Researcher: The target is an FHA domain-containing protein from Corynebacterium, possibly just one domain of it: MRATVEISSIDDVPEALRALTDREPSEWVALRAVDTTPGGKLRVYAGRLAGRHQPGPNGTLAAELRVAPGAQVTVWVESGHEHYVLAQSEGLRLDGTALERGQVGRIAAGHLAVTLRNTGEETGRALLFGRVS

The starting design is an 81-residue minibinder: SEERNKLVAELLHLMKEHVGEKKAKKFAKYLLKKDFKKAKKIMKGSPMAPKTDKEYDELLKKYAEYAKPFSLEELKKIIEQ

Here is the predicted structure of the unmutated complex.
């Protein structure tokens, strides 16, 4: 079951969320792909994700994701949050929706996971934000 | 509630997608029985990003409660959709 992704821009991401990437991140955690290993990695600037935790405002998430070329990773998220994914590289698809570099995909609250696929030949790069909605 | 029902359905579909229909049906059975050890083992077999054991336990406790109004047959039907 794929989430509906609304294409938007970085300016539509709340500034308070964007500012969280200035914080000290967690250690990287490895992510598995369905068909390859390694699939990628992530680290957290604020909130909880994939077993990593960093202090931050209640009900917020900021994380950085790397996805190997050709890989697809799925990450558990808080269903009470709306989420924003900023594509920082080409070839990324968020829950089946293509994101151009610089675009943001917005997912309304009500989903347990997001899936990021990298169809490109370079490491995929994205930021993931969430907040209680 | 309708929101809780949608979340149960999403959890079951995520399990189907990542561990297959047969294991997703076993997961549904273990969820209703509150056999969290076996349910967690199925979740850990998924390629989805990891959770801590505490986080799995919290998820399973919550979703066992959300799944309570359903029969196993109803959950299996959701998985088959």
């Amino acid at each position: 079951m794929r989430a509906t992704v609304e294409i938007s821009s970085i300016d539509d991401v709340p500034e308070a969320l964007r500012a969280l990437t200035d914080r000290e991140p967690s250690e990287w955690v490895a992510l598995r792909a369905v068909d390859t290993t390694p699939g990628g990695k992530l680290r957290v600037y604020a909130g909880r994700l994939a077993g990593r935790h960093q202090p931050g405002p209640n009900g917020t998430l900021a994380a950085e994701l790397r996805v190997a070329p050709g890989a697809q990773v799925t990450v558990w998220v808080e269903s009470g949050h709306e989420h924003y994914v900023l594509a920082q590289s080409e070839g990324l698809r968020l829950d089946g929706t293509a994101l151009e570099r610089g675009q943001v995909g917005r997912i309304a609250a009500g989903h347990l996971a997001v899936t990021l696929r990298n169809t490109g030949e370079e490491t995929g790069r994205a930021l993931l934000f969430g907040r209680v909605s | 509630s309708e929101e809780r029902n949608k979340l149960v359905a999403e959890l079951l579909h995520l399990m189907k997608e990542h561990v297959g229909e047969k294991k997703a049906k076993k997961f549904a059975k273990y969820l209703l029985k509150k056999d969290f050890k076996k349910a967690k083992k199925i979740m850990k077999g998924s390629p989805m990003a990891p959770k801590t054991d505490k986080e799995y336990d919290e998820l399973l406790k919550k979703y066992a409660e959300y799944a309570k109004p359903f029969s196993l047959e109803e959950l299996k039907k959701i998985i088959e959709q």

How does it sit?

Modeller: All structures and outcomes here are computed predictions, not measurements. The binder's L11 and M15 in helix 1, M43 in helix 3, loop residues M48 and K51, and L59 in helix 4 surround the target's strand residue W76. Its L7, E10, L11, L14 and Y63 meet the target's loop residue L112. Binder H18 and the backbone of A49 hydrogen-bond to target T74.

Researcher: Is the M43L/K51W variant a stronger binder than the starting design?

Modeller: No, it is predicted to be weaker. Both positions still touch target W76, and W51 adds target A50, but binder A49 loses its backbone hydrogen bond to target T74. The bulky tryptophan may displace the loop, though M43L could contribute.

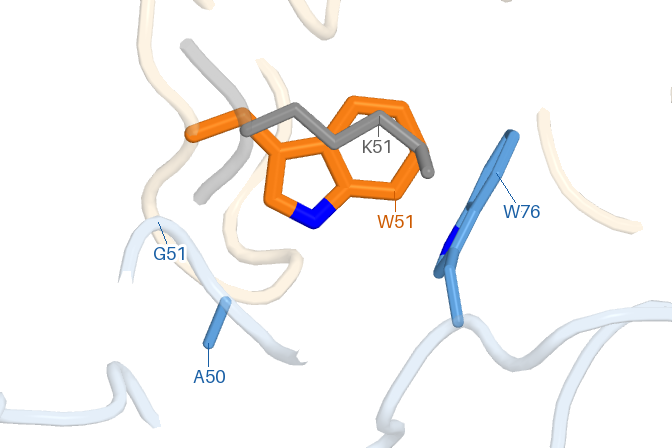
K51W near target A50, G51 and W76, with the old side chain gray, the new one orange and target residues blue. In every panel, a dashed line is a polar contact in that particular model; the text goes by what most predictions agree on, which may be fewer bonds.

Researcher: Is binding preserved, improved or reduced following L7I/H13D?

Modeller: Greatly reduced in the prediction. These helix 1 positions originally touch target L112 and M1, respectively. The variant has no reliable placement, so contacts cannot tell us which mutation matters.

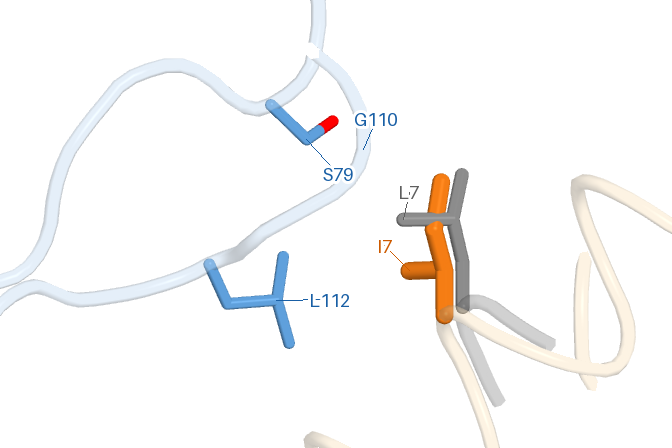
L7I near target S79, G110 and L112.

Researcher: Would E10D/E17I tighten or loosen the grip on the target?

Modeller: Loosen it considerably, as modelled. Binder E10 lies against target H111 and L112 and hydrogen-bonds to the L112 backbone. D10 touches only target M1, perhaps being too short for that bond. Also in helix 1, I17 loses E17's faint contact with M1.

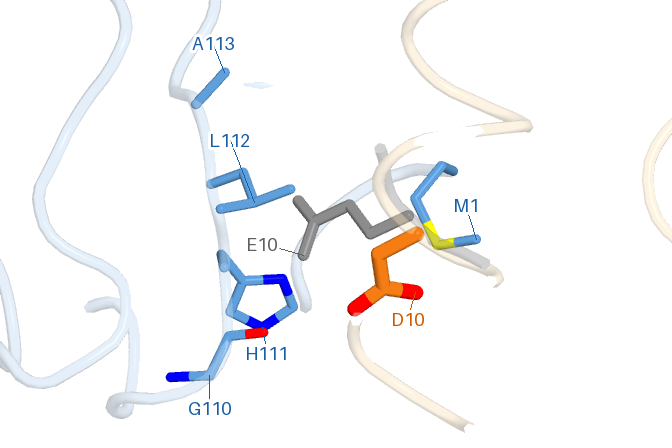
E10D near target M1, H111 and L112.

Researcher: Explain what E10D/Y63E does to binding.

Modeller: It severely impairs predicted binding, leaving no dependable pose. It shortens the hydrogen-bonding glutamate and replaces an aromatic ring against target L112 with a charge. Either could be costly.

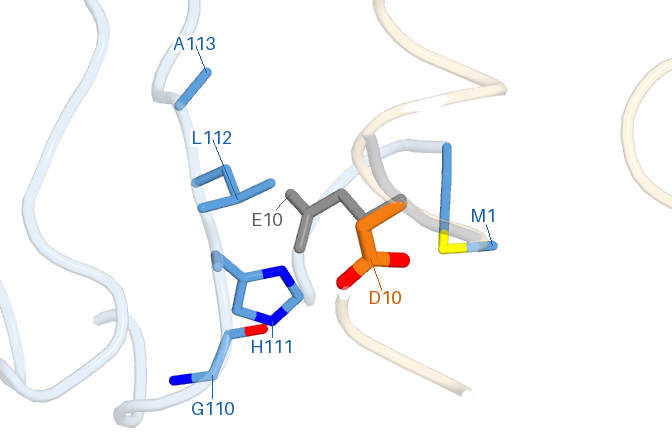
E10D near target H111 and L112, with the variant laid onto the earlier design's pose.

Researcher: Is binding better after L14V, or not?

Modeller: It is predicted to be worse. Binder L14 rests on target L112 and A113. Valine keeps A113 but trades L112 for W76, while binder L59 loses W76. The shorter, branched side chain seems to fill this space less well.

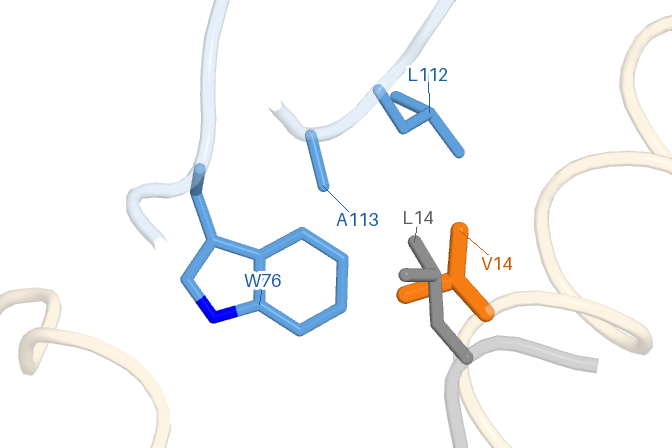
L14V near target W76, L112 and A113.

Researcher: If we swap in L14T/E55D, does the binder hold on any differently?

Modeller: Yes, its predicted hold is far weaker, and its placement uncertain. Threonine puts a shorter, polar side chain where leucine meets target L112 and A113, a plausible cost. However, E55 in helix 4, which grazes target G51, is shortened too.

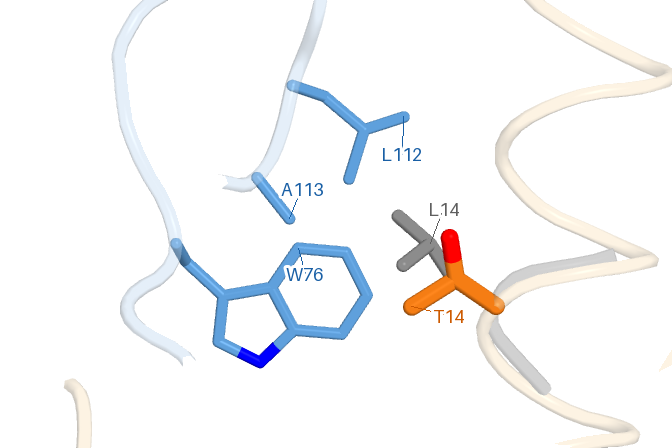
L14T near target W76, L112 and A113.

Researcher: Is the M48E variant a stronger binder than the starting design?

Modeller: No, much weaker, by prediction. Methionine covers target T74 and W76, whereas glutamate keeps only W76. Binder M15 also loses W76, and H18 its hydrogen bond to T74. A charge probably suits this hydrophobic cluster poorly.

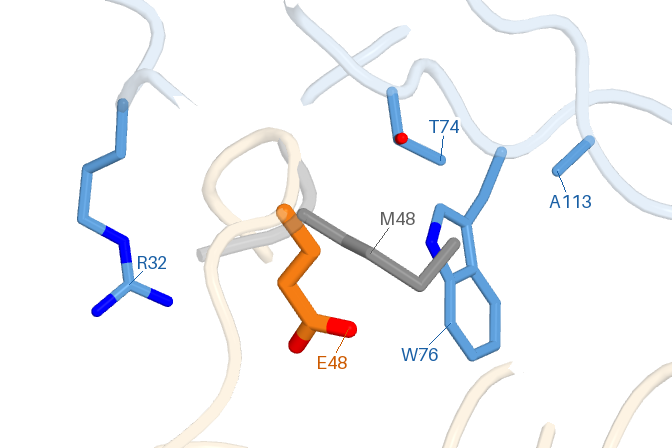
M48E near target T74 and W76.

Researcher: Does K16R preserve, improve or reduce binding?

Modeller: It improves predicted binding, and this variant becomes the working design. Neither side chain at this helix 1 position touches the target consistently, so contacts do not explain the gain.

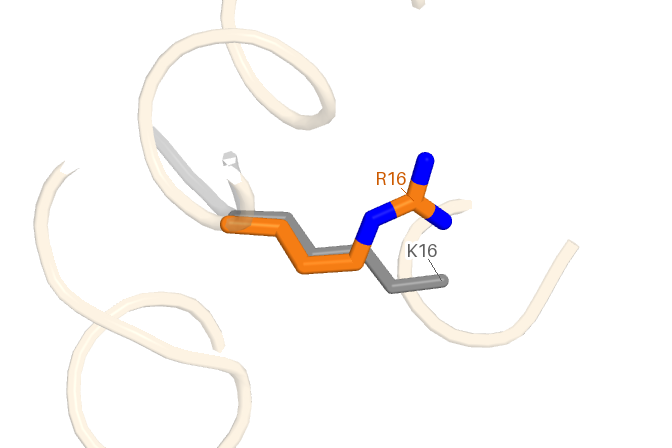
K16R, with no target residue close enough to draw.

Researcher: Would H13I/K51M tighten or loosen the grip?

Modeller: It is expected to tighten it, and both mutations join the working design. I13 settles against target M1, which H13 only brushes by this stage. M51 keeps target W76 while shedding lysine's charge. Binder L7 gains target S79, and binder P50 loosens from target A50. Both new side chains offer nonpolar surface to nonpolar partners, but their contributions cannot be separated.

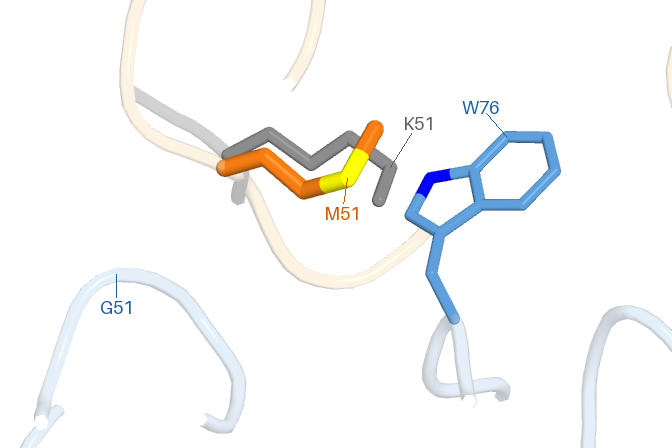
K51M near target G51 and W76.

Researcher: What does L7I/E55Q do to binding?

Modeller: It sharply impairs it in the model. Position 7 shifts from target S79 to L112. Binder E55 forms a salt bridge with target R48 in the working design, which neutral glutamine cannot keep. Either change may matter, and a new hydrogen bond from binder Y63 to S79 does not compensate.

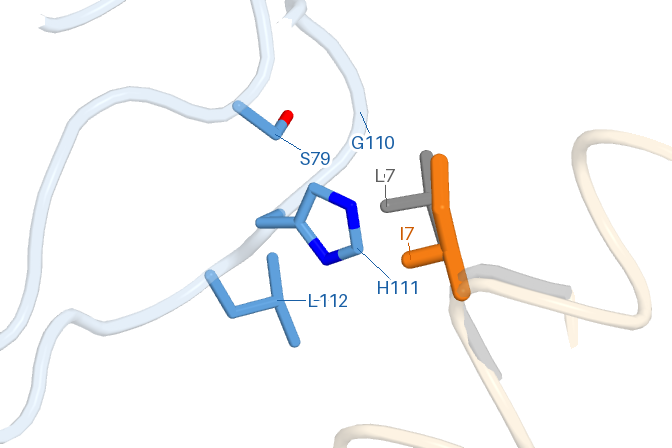
L7I near target S79 and L112.

Researcher: Is binding better after P47G/Y63F?

Modeller: No, it is predicted to be about the same, so the working design stays. F63 keeps tyrosine's contact with target L112, suggesting the hydroxyl is dispensable. In the loop, G47 only skims target V34, where proline rests, and binder S46 loses its backbone hydrogen bond to target R32. Opposing effects could be cancelling.

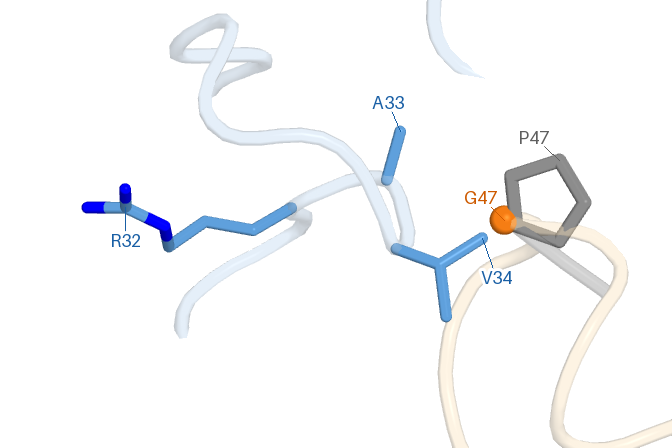
P47G near target R32 and V34.

Researcher: With P50I/T52S, does the binder hold on any differently?

Modeller: Yes, its modelled hold weakens. In the binder's loop, isoleucine makes only glancing contacts, as proline does, and serine retains little of threonine's contact with target G51. Binder E55 gains a hydrogen bond to the G51 backbone, but H18 loses its bond to target T74. The loop may seat differently without proline's rigidity or threonine's methyl group.

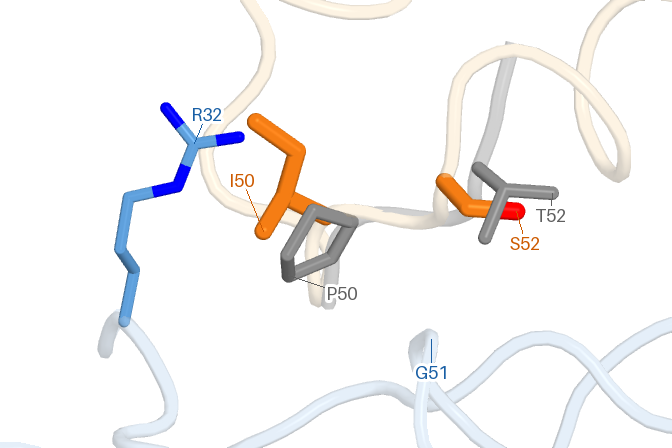
P50I/T52S near target R32 and G51.

Researcher: Is the K54E variant a stronger binder than the working design?

Modeller: No, it is predicted to be roughly equivalent and is not kept. This helix 4 position has no lasting target contact with either charge, which may explain the tolerance.

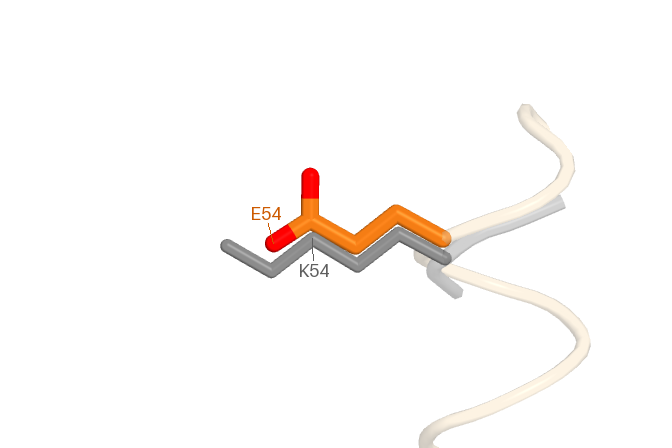
K54E, with no target residue close enough to draw.

Researcher: Is binding preserved, improved or reduced following M48W/L59F?

Modeller: The computed result is a large reduction. Both positions keep target W76, and W48 keeps T74. However, binder L11 loses target L112, and L14 moves from L112 and A113 onto W76. The added bulk may push helix 1 out of place.

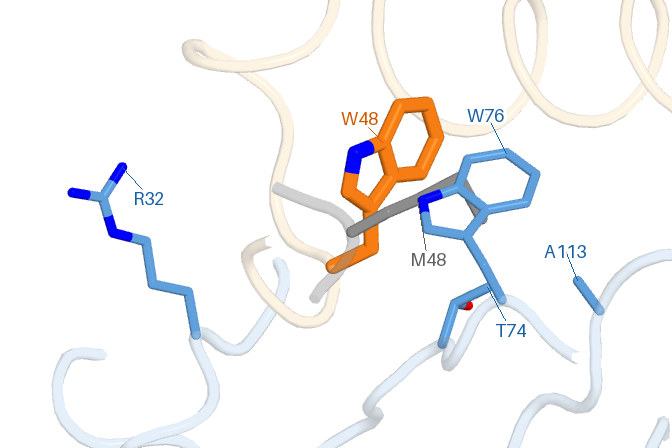
M48W near target T74, W76 and A113.

Researcher: Would L7M tighten or loosen the grip?

Modeller: Loosen it greatly, the prediction says. Leucine sits against target S79, while methionine only grazes S79, G110 and L112. Since both are hydrophobic, shape probably matters here.

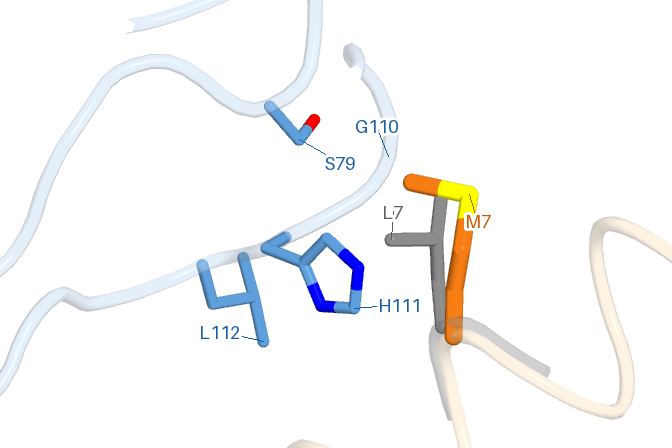
L7M near target S79, G110 and L112.

Researcher: Explain what M48I/L59F does to binding.

Modeller: It enhances predicted binding, and both mutations enter the working design. I48 keeps target T74 and W76 and adds V75, while F59 stays on W76. Binder L7 gains target L112 as L14 loses it. This variant differs from M48W/L59F only at position 48, so compact isoleucine apparently fits the strand much better than tryptophan. What L59F contributes alone is unknown.

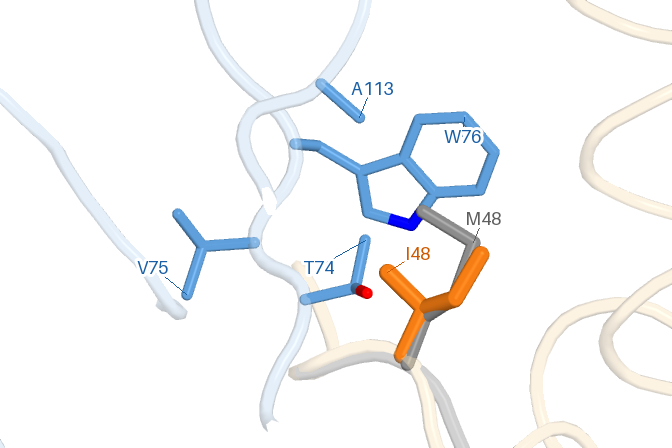
M48I near target T74, V75 and W76.

Researcher: Is binding better after S46Q/Y63E, or not?

Modeller: It is predicted to be far worse, with no trustworthy pose. Loop residue S46 bonds to target R32 through its backbone, which glutamine could in principle preserve. Replacing the ring against target L112 with a charge seems the likelier cause, though Y63E is not isolated.

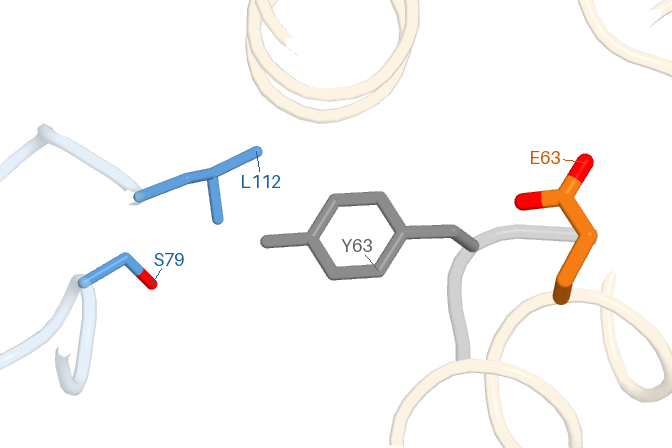
Y63E near target S79 and L112, with the variant laid onto the earlier design's pose.

Researcher: If we swap in E17F/I48E, does the binder hold on any differently?

Modeller: Yes, it is expected to lose much of its hold. F17 makes fuller contact with target M1, but E48 loses target V75. Binder L7 slips from target L112 to H111, and L14 leaves target A113. The outcome echoes M48E, pointing to the charge at 48 without clearing E17F.

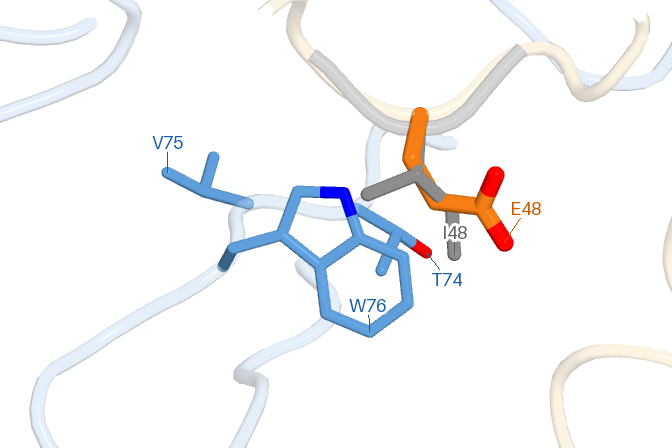
I48E near target T74, V75 and W76.

Researcher: Which design comes out best overall?

Modeller: The one carrying H13I/K16R/M48I/K51M/L59F, which has a confidently modelled interface and far better predicted binding than the start: SEERNKLVAELLILMREHVGEKKAKKFAKYLLKKDFKKAKKIMKGSPIAPMTDKEYDEFLKKYAEYAKPFSLEELKKIIEQ

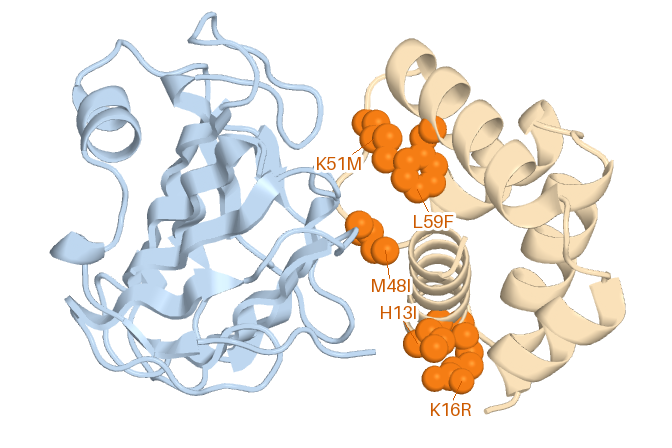
The final complex, with the target pale blue, the binder pale orange and side chains that differ from the start as orange spheres.

Researcher: What does this target want from a binder?

Modeller: The predictions favor a hydrophobic cluster around target W76, made by binder L11, M15, M43, I48, M51 and F59. Near target L112 and A113, they favor leucines at binder positions 7 and 14 and an aromatic ring at 63. I13 against target M1 belongs to a favorable pair, while R16 helps for unexplained reasons.

The best design also keeps its polar anchors: binder E10 to the target's L112 backbone, H18 and the A49 backbone to target T74, and E55 to target R48.

The predictions argue against glutamate or tryptophan at binder position 48, methionine at 7 and valine at 14. From paired mutations, they more tentatively disfavor isoleucine at 7, aspartate at 10, tryptophan at 51, glutamate at 63 and replacing E55.